User: Here is the target, a DUF6334 family protein from Gammaproteobacteria: MDVKLSELVESAGILEEVSSYGPQELPGEITQILLRFEHSSCVFCVIDDTDEICLKSFEEGSLLAERTSPTVFHKCIGNKLTWAWEMRNNQGYSDALKFEFSSGVSVELVVMASSIKQYLVSEL

And the starting nanobody: QVQLQESGGGLVQPGGSLRLSCAASGSIPSDAALGWYRQPPGKQREWVATINDKGQAFYADSVKGRFAISRDNAKNTVYLQMNDLKPEDTAVYYCNAITNTGISWGQGTQVTVSS

A model of the two together, with the target as the first chain:
């Protein structure tokens, strides 16, 4: 991870905007998710060859083609990130992340077939 | 099972104003995020504004200072007040609700800003 999760949780502030991106030739795939927080921005990225997920600082010009559908993070706009988890699958790959926001809403990201899948997690 | 229906679109001159309404057919869950998106002619649908469950509003840079999202929970309605309209605001406008069970979309209402 290029960005430490503890630093993101401590300093980013509220989530203000989210957008997603992927290869122009594969319009159904999402390989990047940009989160713009009050005090910082970061990008979730798929690592080629391993289908692992990483978190990088945002760099101009690094984004692929923008996707048009809302992400699950749109439900988290206006809330702070309070907890974050890195998760490893049974093959040892770090291909998933979980986030909890101050509203109590949790989001899981899992890389499958080189694309980021996004899930809202709700307690019953 | 939130069903959404937009209204209030139309033809307007540059610099004019419109107010869009989005009525829900049932109670909007209190924890729902409500939003407006738009699809300009020949372009992909893009985010415009979100109002969260605390009533805080967030906007795309292209509309900040000109558009205002609000909600009236008693009427199960979300609004988009659009001021100082520009030709690039021409689009079909969709409302949505994001709940714990998924995303609901309206059918869209056409806004045309003609110069």
């Amino acid at each position: 991870m290029d960005v430490k999760l503890s630093e993101l949780v401590e300093s980013a502030g509220i989530l203000e905007e989210v957008s997603s991106y992927g290869p122009q030739e594969l319009p159904g795939e999402i390989t990047q998710i940009l989160l713009r927080f009050e005090h910082s921005s970061c990008v979730f990225c798929v690592i080629d060859d391993t289908d692992e997920i990483c978190l990088k600082s945002f760099e101009e010009g690094s984004l692929l083609a923008e996707r048009t559908s809302p992400t699950v993070f749109h439900k988290c706009i206006g809330n702070k990130l309070t907890w974050a988890w890195e998760m490893r699958n049974n093959q040892g790959y770090s291909d998933a992340l979980k986030f909890e926001f101050s509203s109590g809403v949790s989001v899981e990201l899992v890389v499958m077939a080189s694309s980021i899948k996004q899930y809202l997690v709700s307690e019953l | 099972q939130v069903q959404l229906q937009e209204s209030g679109g139309g033809l307007v001159q540059p610099g004019g104003s419109l107010r869009l309404s989005c009525a829900a057919s049932g109670s909007i869950p209190s924890d729902a995020a409500l939003g407006w998106y738009r699809q300009p002619p020949g372009k992909q649908r893009e985010w415009v504004a979100t109002i969260n469950d605390k009533g805080q509003a967030f906007y795309a840079d292209s509309v900040k200072g000109r558009f205002a999202i609000s909600r009236d929970n008693a009427k199960n309605t979300v609004y988009l007040q659009m001021n100082d309209l520009k030709p690039e605001d021409t689009a079909v406008y969709y409302c949505n609700a994001i709940t714990n069970t998924g995303i609901s979309w309206g059918q869209g209402t056409q806004v045309t800003v003609s110069s």

Where do they meet?

Advisor: The site spans the target's Ile14 to Val18 and Thr68 to Gly78, mixing strand, loop and helix. Numbering is sequential along each chain, with no antibody scheme. However plausible, all structures and binding effects here are computed, not measured.

User: Would Phe58→Trp + Asn100→Gly make the binder better or worse?

Advisor: Worse, by prediction, with no reliable pose. In CDR2, Phe58 packs against the target's Ile14, Glu16, Ile77 and Gly78; in CDR3, Asn100 hydrogen-bonds to its Lys75 and Ser122. Tryptophan may fit poorly, and glycine has no side chain to offer.

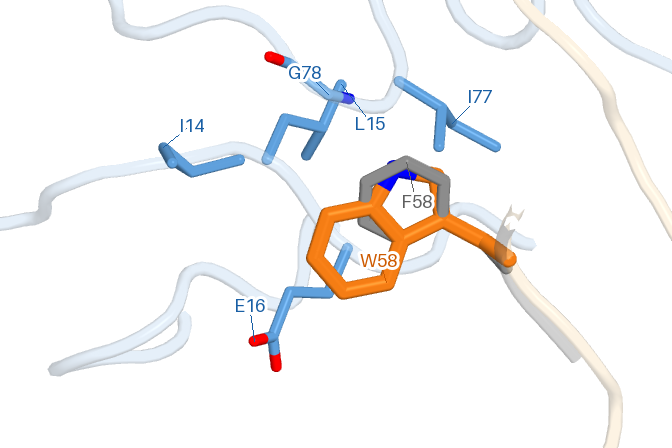
Phe58→Trp near target Ile14, Glu16 and Ile77, with old side chains gray, new ones orange and target residues blue. Each close-up shows one of several predicted models, with close polar atoms joined by dashes; the text follows the consensus of the predictions, so the two can differ.

User: My colleague thinks Ala33→Thr + Ile98→Val binds more poorly than the incumbent, our best so far. Is that true?

Advisor: No, predicted binding is far stronger, making this the incumbent. Both original residues lose their packing on target Lys75. Thr33, in CDR1, grazes target His74 and Ile77, while Val98, in CDR3, stays against His74. The pose shifts, trading several contacts for framework ones: Tyr37 hydrogen-bonds to target Glu17, and Trp47 gains target Glu16 and Arg36. That reseating may explain the gain.

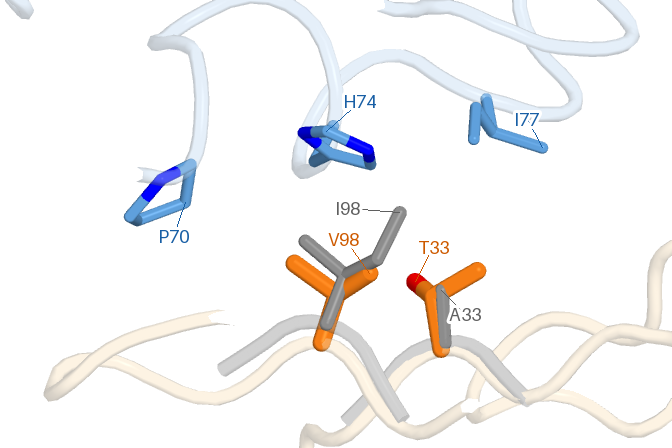
Ala33→Thr + Ile98→Val near target His74 and Ile77, with the old binder overlaid on the new pose.

User: If Asn52→Tyr + Ile103→His were the only difference, would binding stay the same?

Advisor: No, it is predicted to fall sharply, with no dependable pose. Binder Asn52 hydrogen-bonds to target Ile77's backbone, and Ile103 lies against target Thr68, Ser69 and Pro70. Rings may suit neither spot.

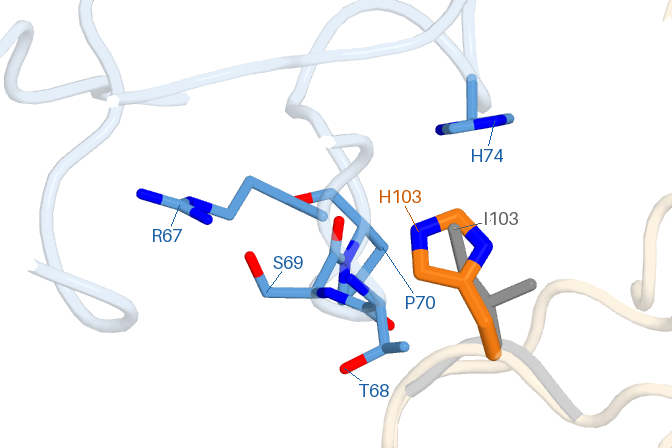
Ile103→His near target Thr68 to Pro70, overlaid on the earlier pose.

User: True or false: Asn100→Asp + Gly102→Glu would outperform the incumbent.

Advisor: True in the predictions, so it takes over. Binder residue 100 exchanges a hydrogen bond to target Lys75 for a salt bridge, and adds a hydrogen bond to target His74. Pairing opposite charges plausibly helps. Residue 102 only brushes target Pro70 either way.

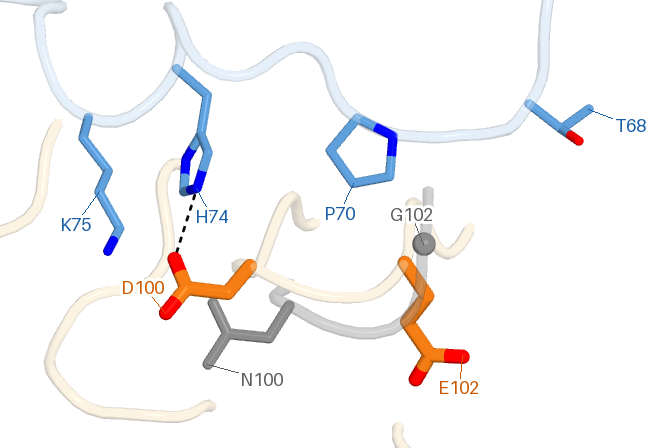
Asn100→Asp + Gly102→Glu near target Pro70, His74 and Lys75.

User: Would Phe58→Lys + Glu102→Met bind less well?

Advisor: Yes, far less well by prediction, and its placement is uncertain. Lysine substitutes a flexible, charged chain for the ring covering target Ile14 and Ile77, while methionine removes a charge at the interface's edge.

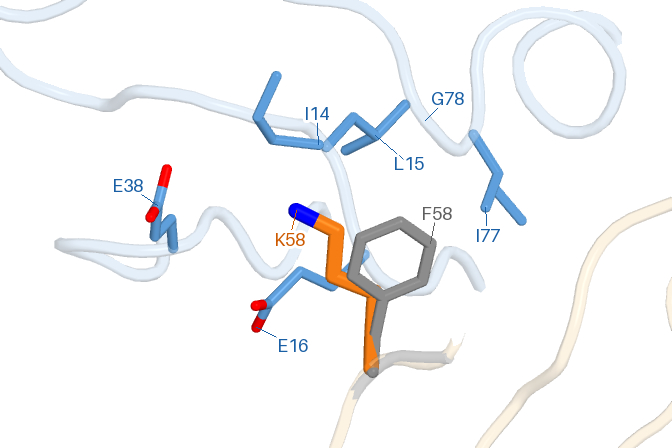
Phe58→Lys near target Ile14, Glu16 and Ile77, overlaid on the earlier pose.

User: Hypothetically, would Thr50→Phe + Asn52→Phe help or hurt?

Advisor: It is expected to hurt greatly, and no convincing pose emerges. Both CDR2 residues meet target Ile77. Two rings may crowd it, and phenylalanine's side chain cannot make Asn52's hydrogen bond.

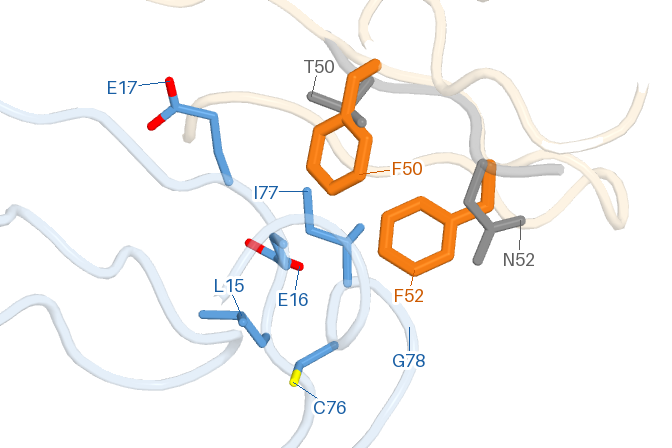
Thr50→Phe + Asn52→Phe near target Glu16 and Ile77, overlaid on the earlier pose.

User: My colleague expects weaker binding from Thr99→Ser + Asp100→Thr. Do you agree?

Advisor: No, modelled binding improves, and this becomes the incumbent. The backbone hydrogen bond to target His74 passes from binder residue 99 to 100. Thr100 packs against target Val72 and Lys75, while binder Asp31 takes over the Lys75 salt bridge. Threonine's methyl group may suit this partly nonpolar surface.

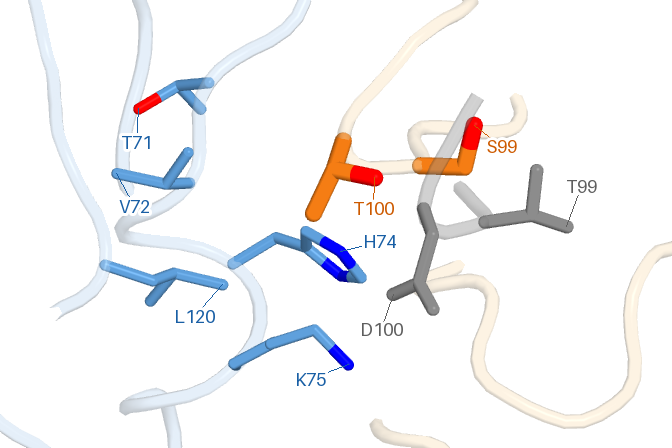
Thr99→Ser + Asp100→Thr near target Val72, His74 and Lys75.

User: With only Thr33→Ala + Thr100→Asn changed, would binding hold steady?

Advisor: No, computed binding drops steeply. Binder Thr33 by now hydrogen-bonds to target His74's side chain and backbone, which alanine, lacking a hydroxyl, cannot match. Asn100 still meets target Lys75 but loses Val72 and the His74 bond. Either loss could matter.

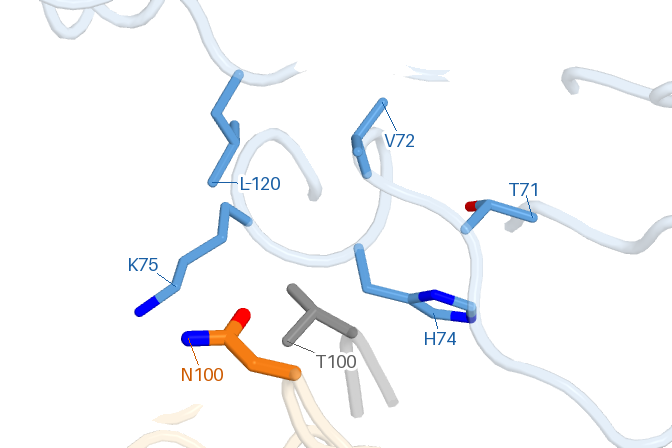
Thr100→Asn near target Val72, His74 and Lys75.

User: True or false: Asp31→Tyr + Glu102→Leu would beat the incumbent.

Advisor: False, it is predicted to fall far behind, without a trustworthy pose. The binder sheds two negative charges, including the one paired with target Lys75, though neither replacement can be singled out.

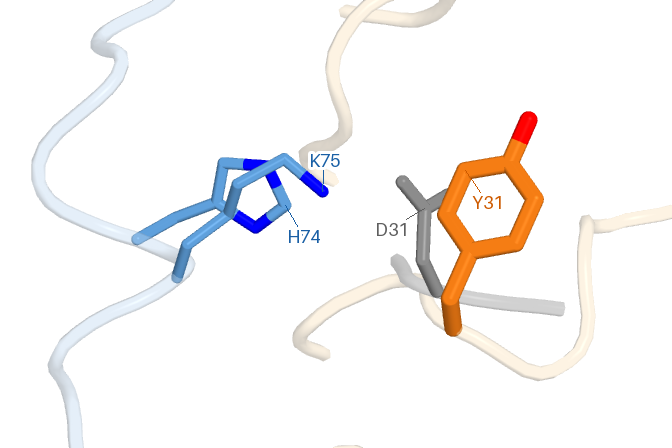
Asp31→Tyr near target His74 and Lys75, overlaid on the earlier pose.

User: Would Ala32→Arg + Glu102→Asp bind less well?

Advisor: No, predicted binding is better, so both are carried forward. Binder Ala32 skims target His74, whereas Arg32 has no steady contact; Asp102 still just brushes target Pro70. The salt bridge from Asp31 even disappears, so it seems dispensable. The contacts don't explain this gain.

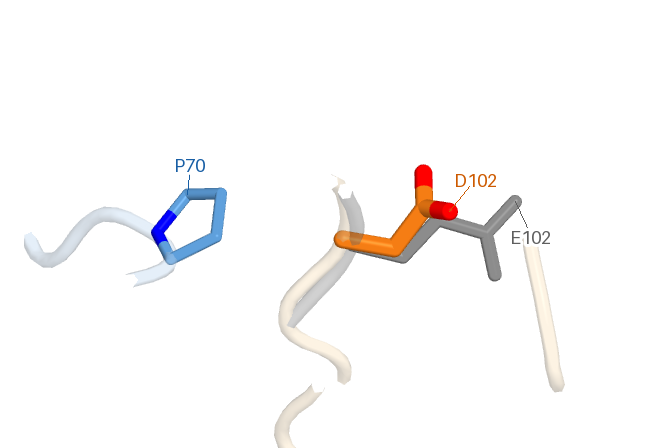
Glu102→Asp beside target Pro70.

User: Would Asp31→Ile + Asp102→Ile make things better or worse?

Advisor: Much worse, in the predictions, with no settled pose. These aspartates only graze target His74 and Pro70, respectively. Perhaps hydrophobic side chains find too little to bury themselves against there.

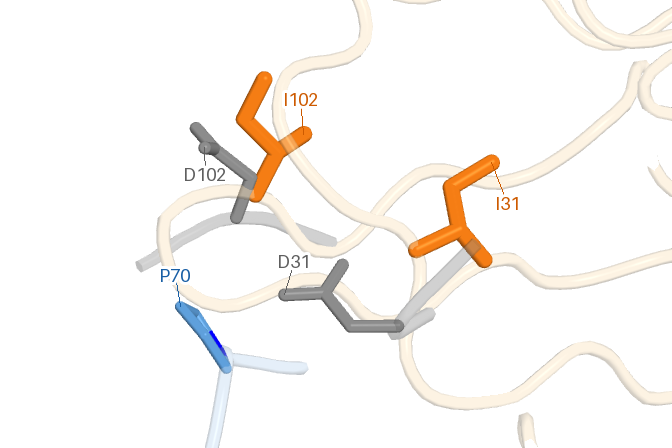
Asp31→Ile + Asp102→Ile with target Pro70, overlaid on the earlier pose.

User: Is my colleague right that Thr50→Tyr + Phe58→Ile binds more poorly?

Advisor: Yes, far more poorly by prediction, and the pose is unresolved. Both positions pack on target Ile77. Tyrosine may be too bulky for the first, and isoleucine lacks the second's flat face.

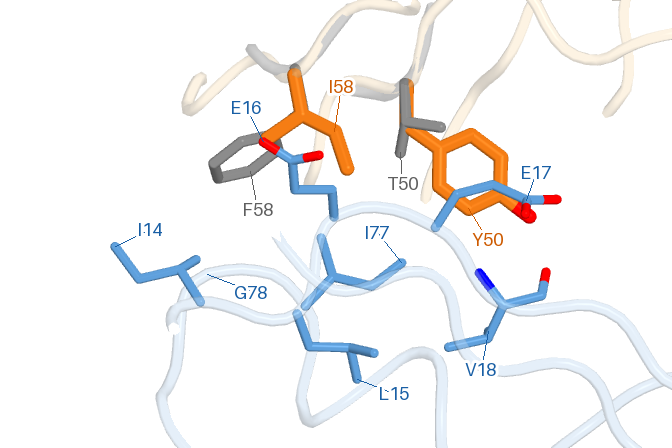
Thr50→Tyr + Phe58→Ile near target Ile14, Glu16 and Ile77, overlaid on the earlier pose.

User: If Phe58→Leu + Asp102→Glu were the only difference, would binding be unchanged?

Advisor: No, a large decrease is predicted. Leu58 keeps target Glu16 but loses Ile14, Ile77 and Gly78. Glu102 still skims target Pro70 and served in earlier incumbents, so the missing ring is the likelier cause.

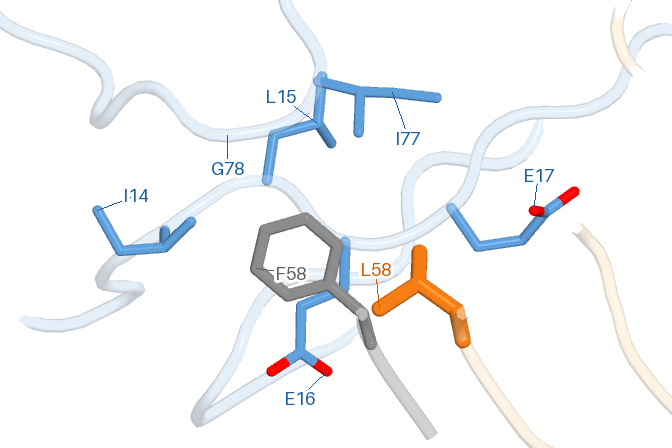
Phe58→Leu near target Ile14, Glu16 and Ile77.

User: True or false: Thr100→Arg + Ile103→Val would come out ahead.

Advisor: False, it is modelled as far weaker, with no reliable placement. Arginine may bring positive charge too near target Lys75, and the shorter valine may cover less of target Thr68 to Pro70.

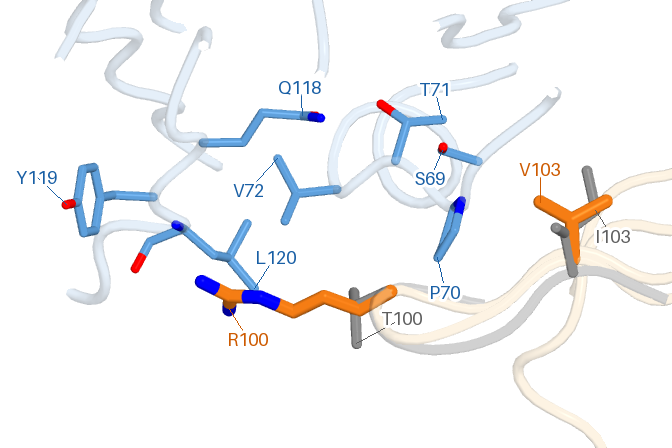
Thr100→Arg + Ile103→Val near target Pro70 and Val72, overlaid on the earlier pose.

User: Would Ser99→Thr + Asp102→Thr bind less well?

Advisor: Yes, predicted binding is much weaker. Both positions keep their glancing contacts around target Pro70, although binder Thr33 stops packing on target His74. Lost charge or altered loop shape might contribute, but the contacts explain little.

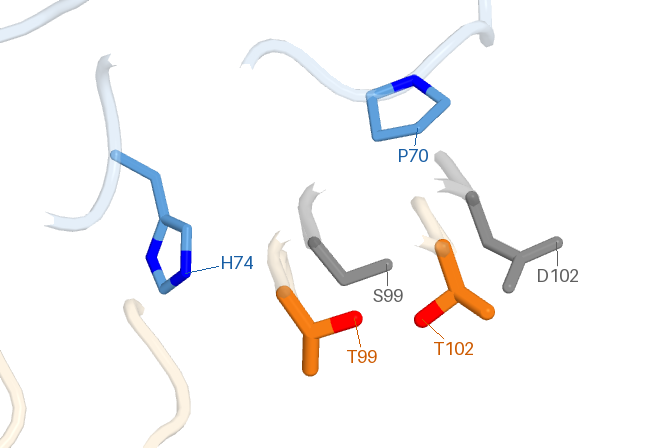
Ser99→Thr + Asp102→Thr near target Pro70 and His74.

User: Hypothetically, is Phe58→Pro + Thr101→Ser better or worse?

Advisor: Far worse by prediction, with no credible pose. Proline removes the aromatic contact with target Ile14 and Ile77 and may distort the binder's backbone. Binder Thr101 only grazes target Pro70, making it the weaker suspect.

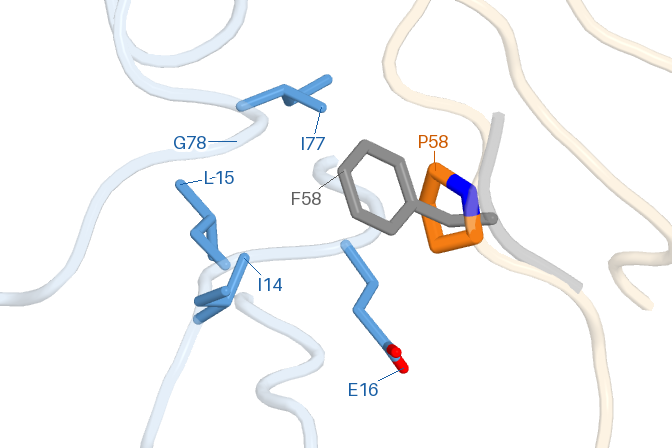
Phe58→Pro near target Ile14, Glu16 and Ile77, overlaid on the earlier pose.

User: Which design is best overall?

Advisor: The one carrying Ala32→Arg + Ala33→Thr + Ile98→Val + Thr99→Ser + Asn100→Thr + Gly102→Asp. It has a confidently modelled interface and is predicted to bind far better than the start: QVQLQESGGGLVQPGGSLRLSCAASGSIPSDRTLGWYRQPPGKQREWVATINDKGQAFYADSVKGRFAISRDNAKNTVYLQMNDLKPEDTAVYYCNAVSTTDISWGQGTQVTVSS

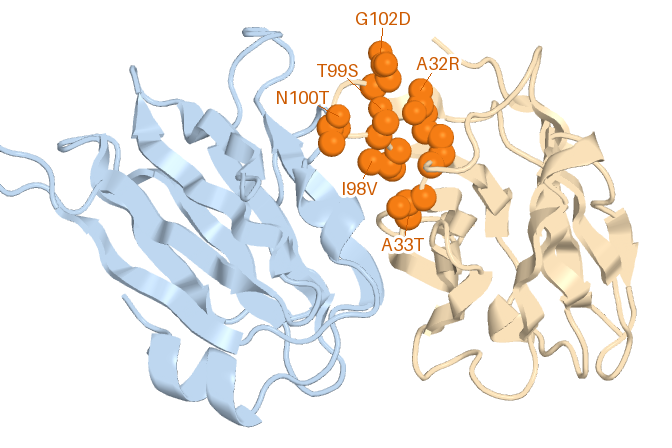
The final complex, target pale blue and binder pale orange, with side chains that differ from the start as orange spheres.

User: What does this target want from a binder?

Advisor: The predictions favor compact side chains around the target's His74 and Lys75: binder Thr33 for hydrogen bonding, Val98 for packing and Thr100 for both. Around target Ile77, they favor Phe58's flat ring beside small, polar Thr50 and Asn52. Binder Tyr37 and Trp47 cover the target's Glu16, Glu17 and Arg36 patch, while Ile103 and Trp105 meet its Thr68 to Pro70 loop.

They also favor Ser99 and an acidic residue at binder position 102, for reasons less clear. They argue against replacing Phe58, or putting rings at 50 or 52, arginine at 100, or hydrophobic residues at 31 or 102. Since every variant pairs two replacements, each individual preference remains an inference.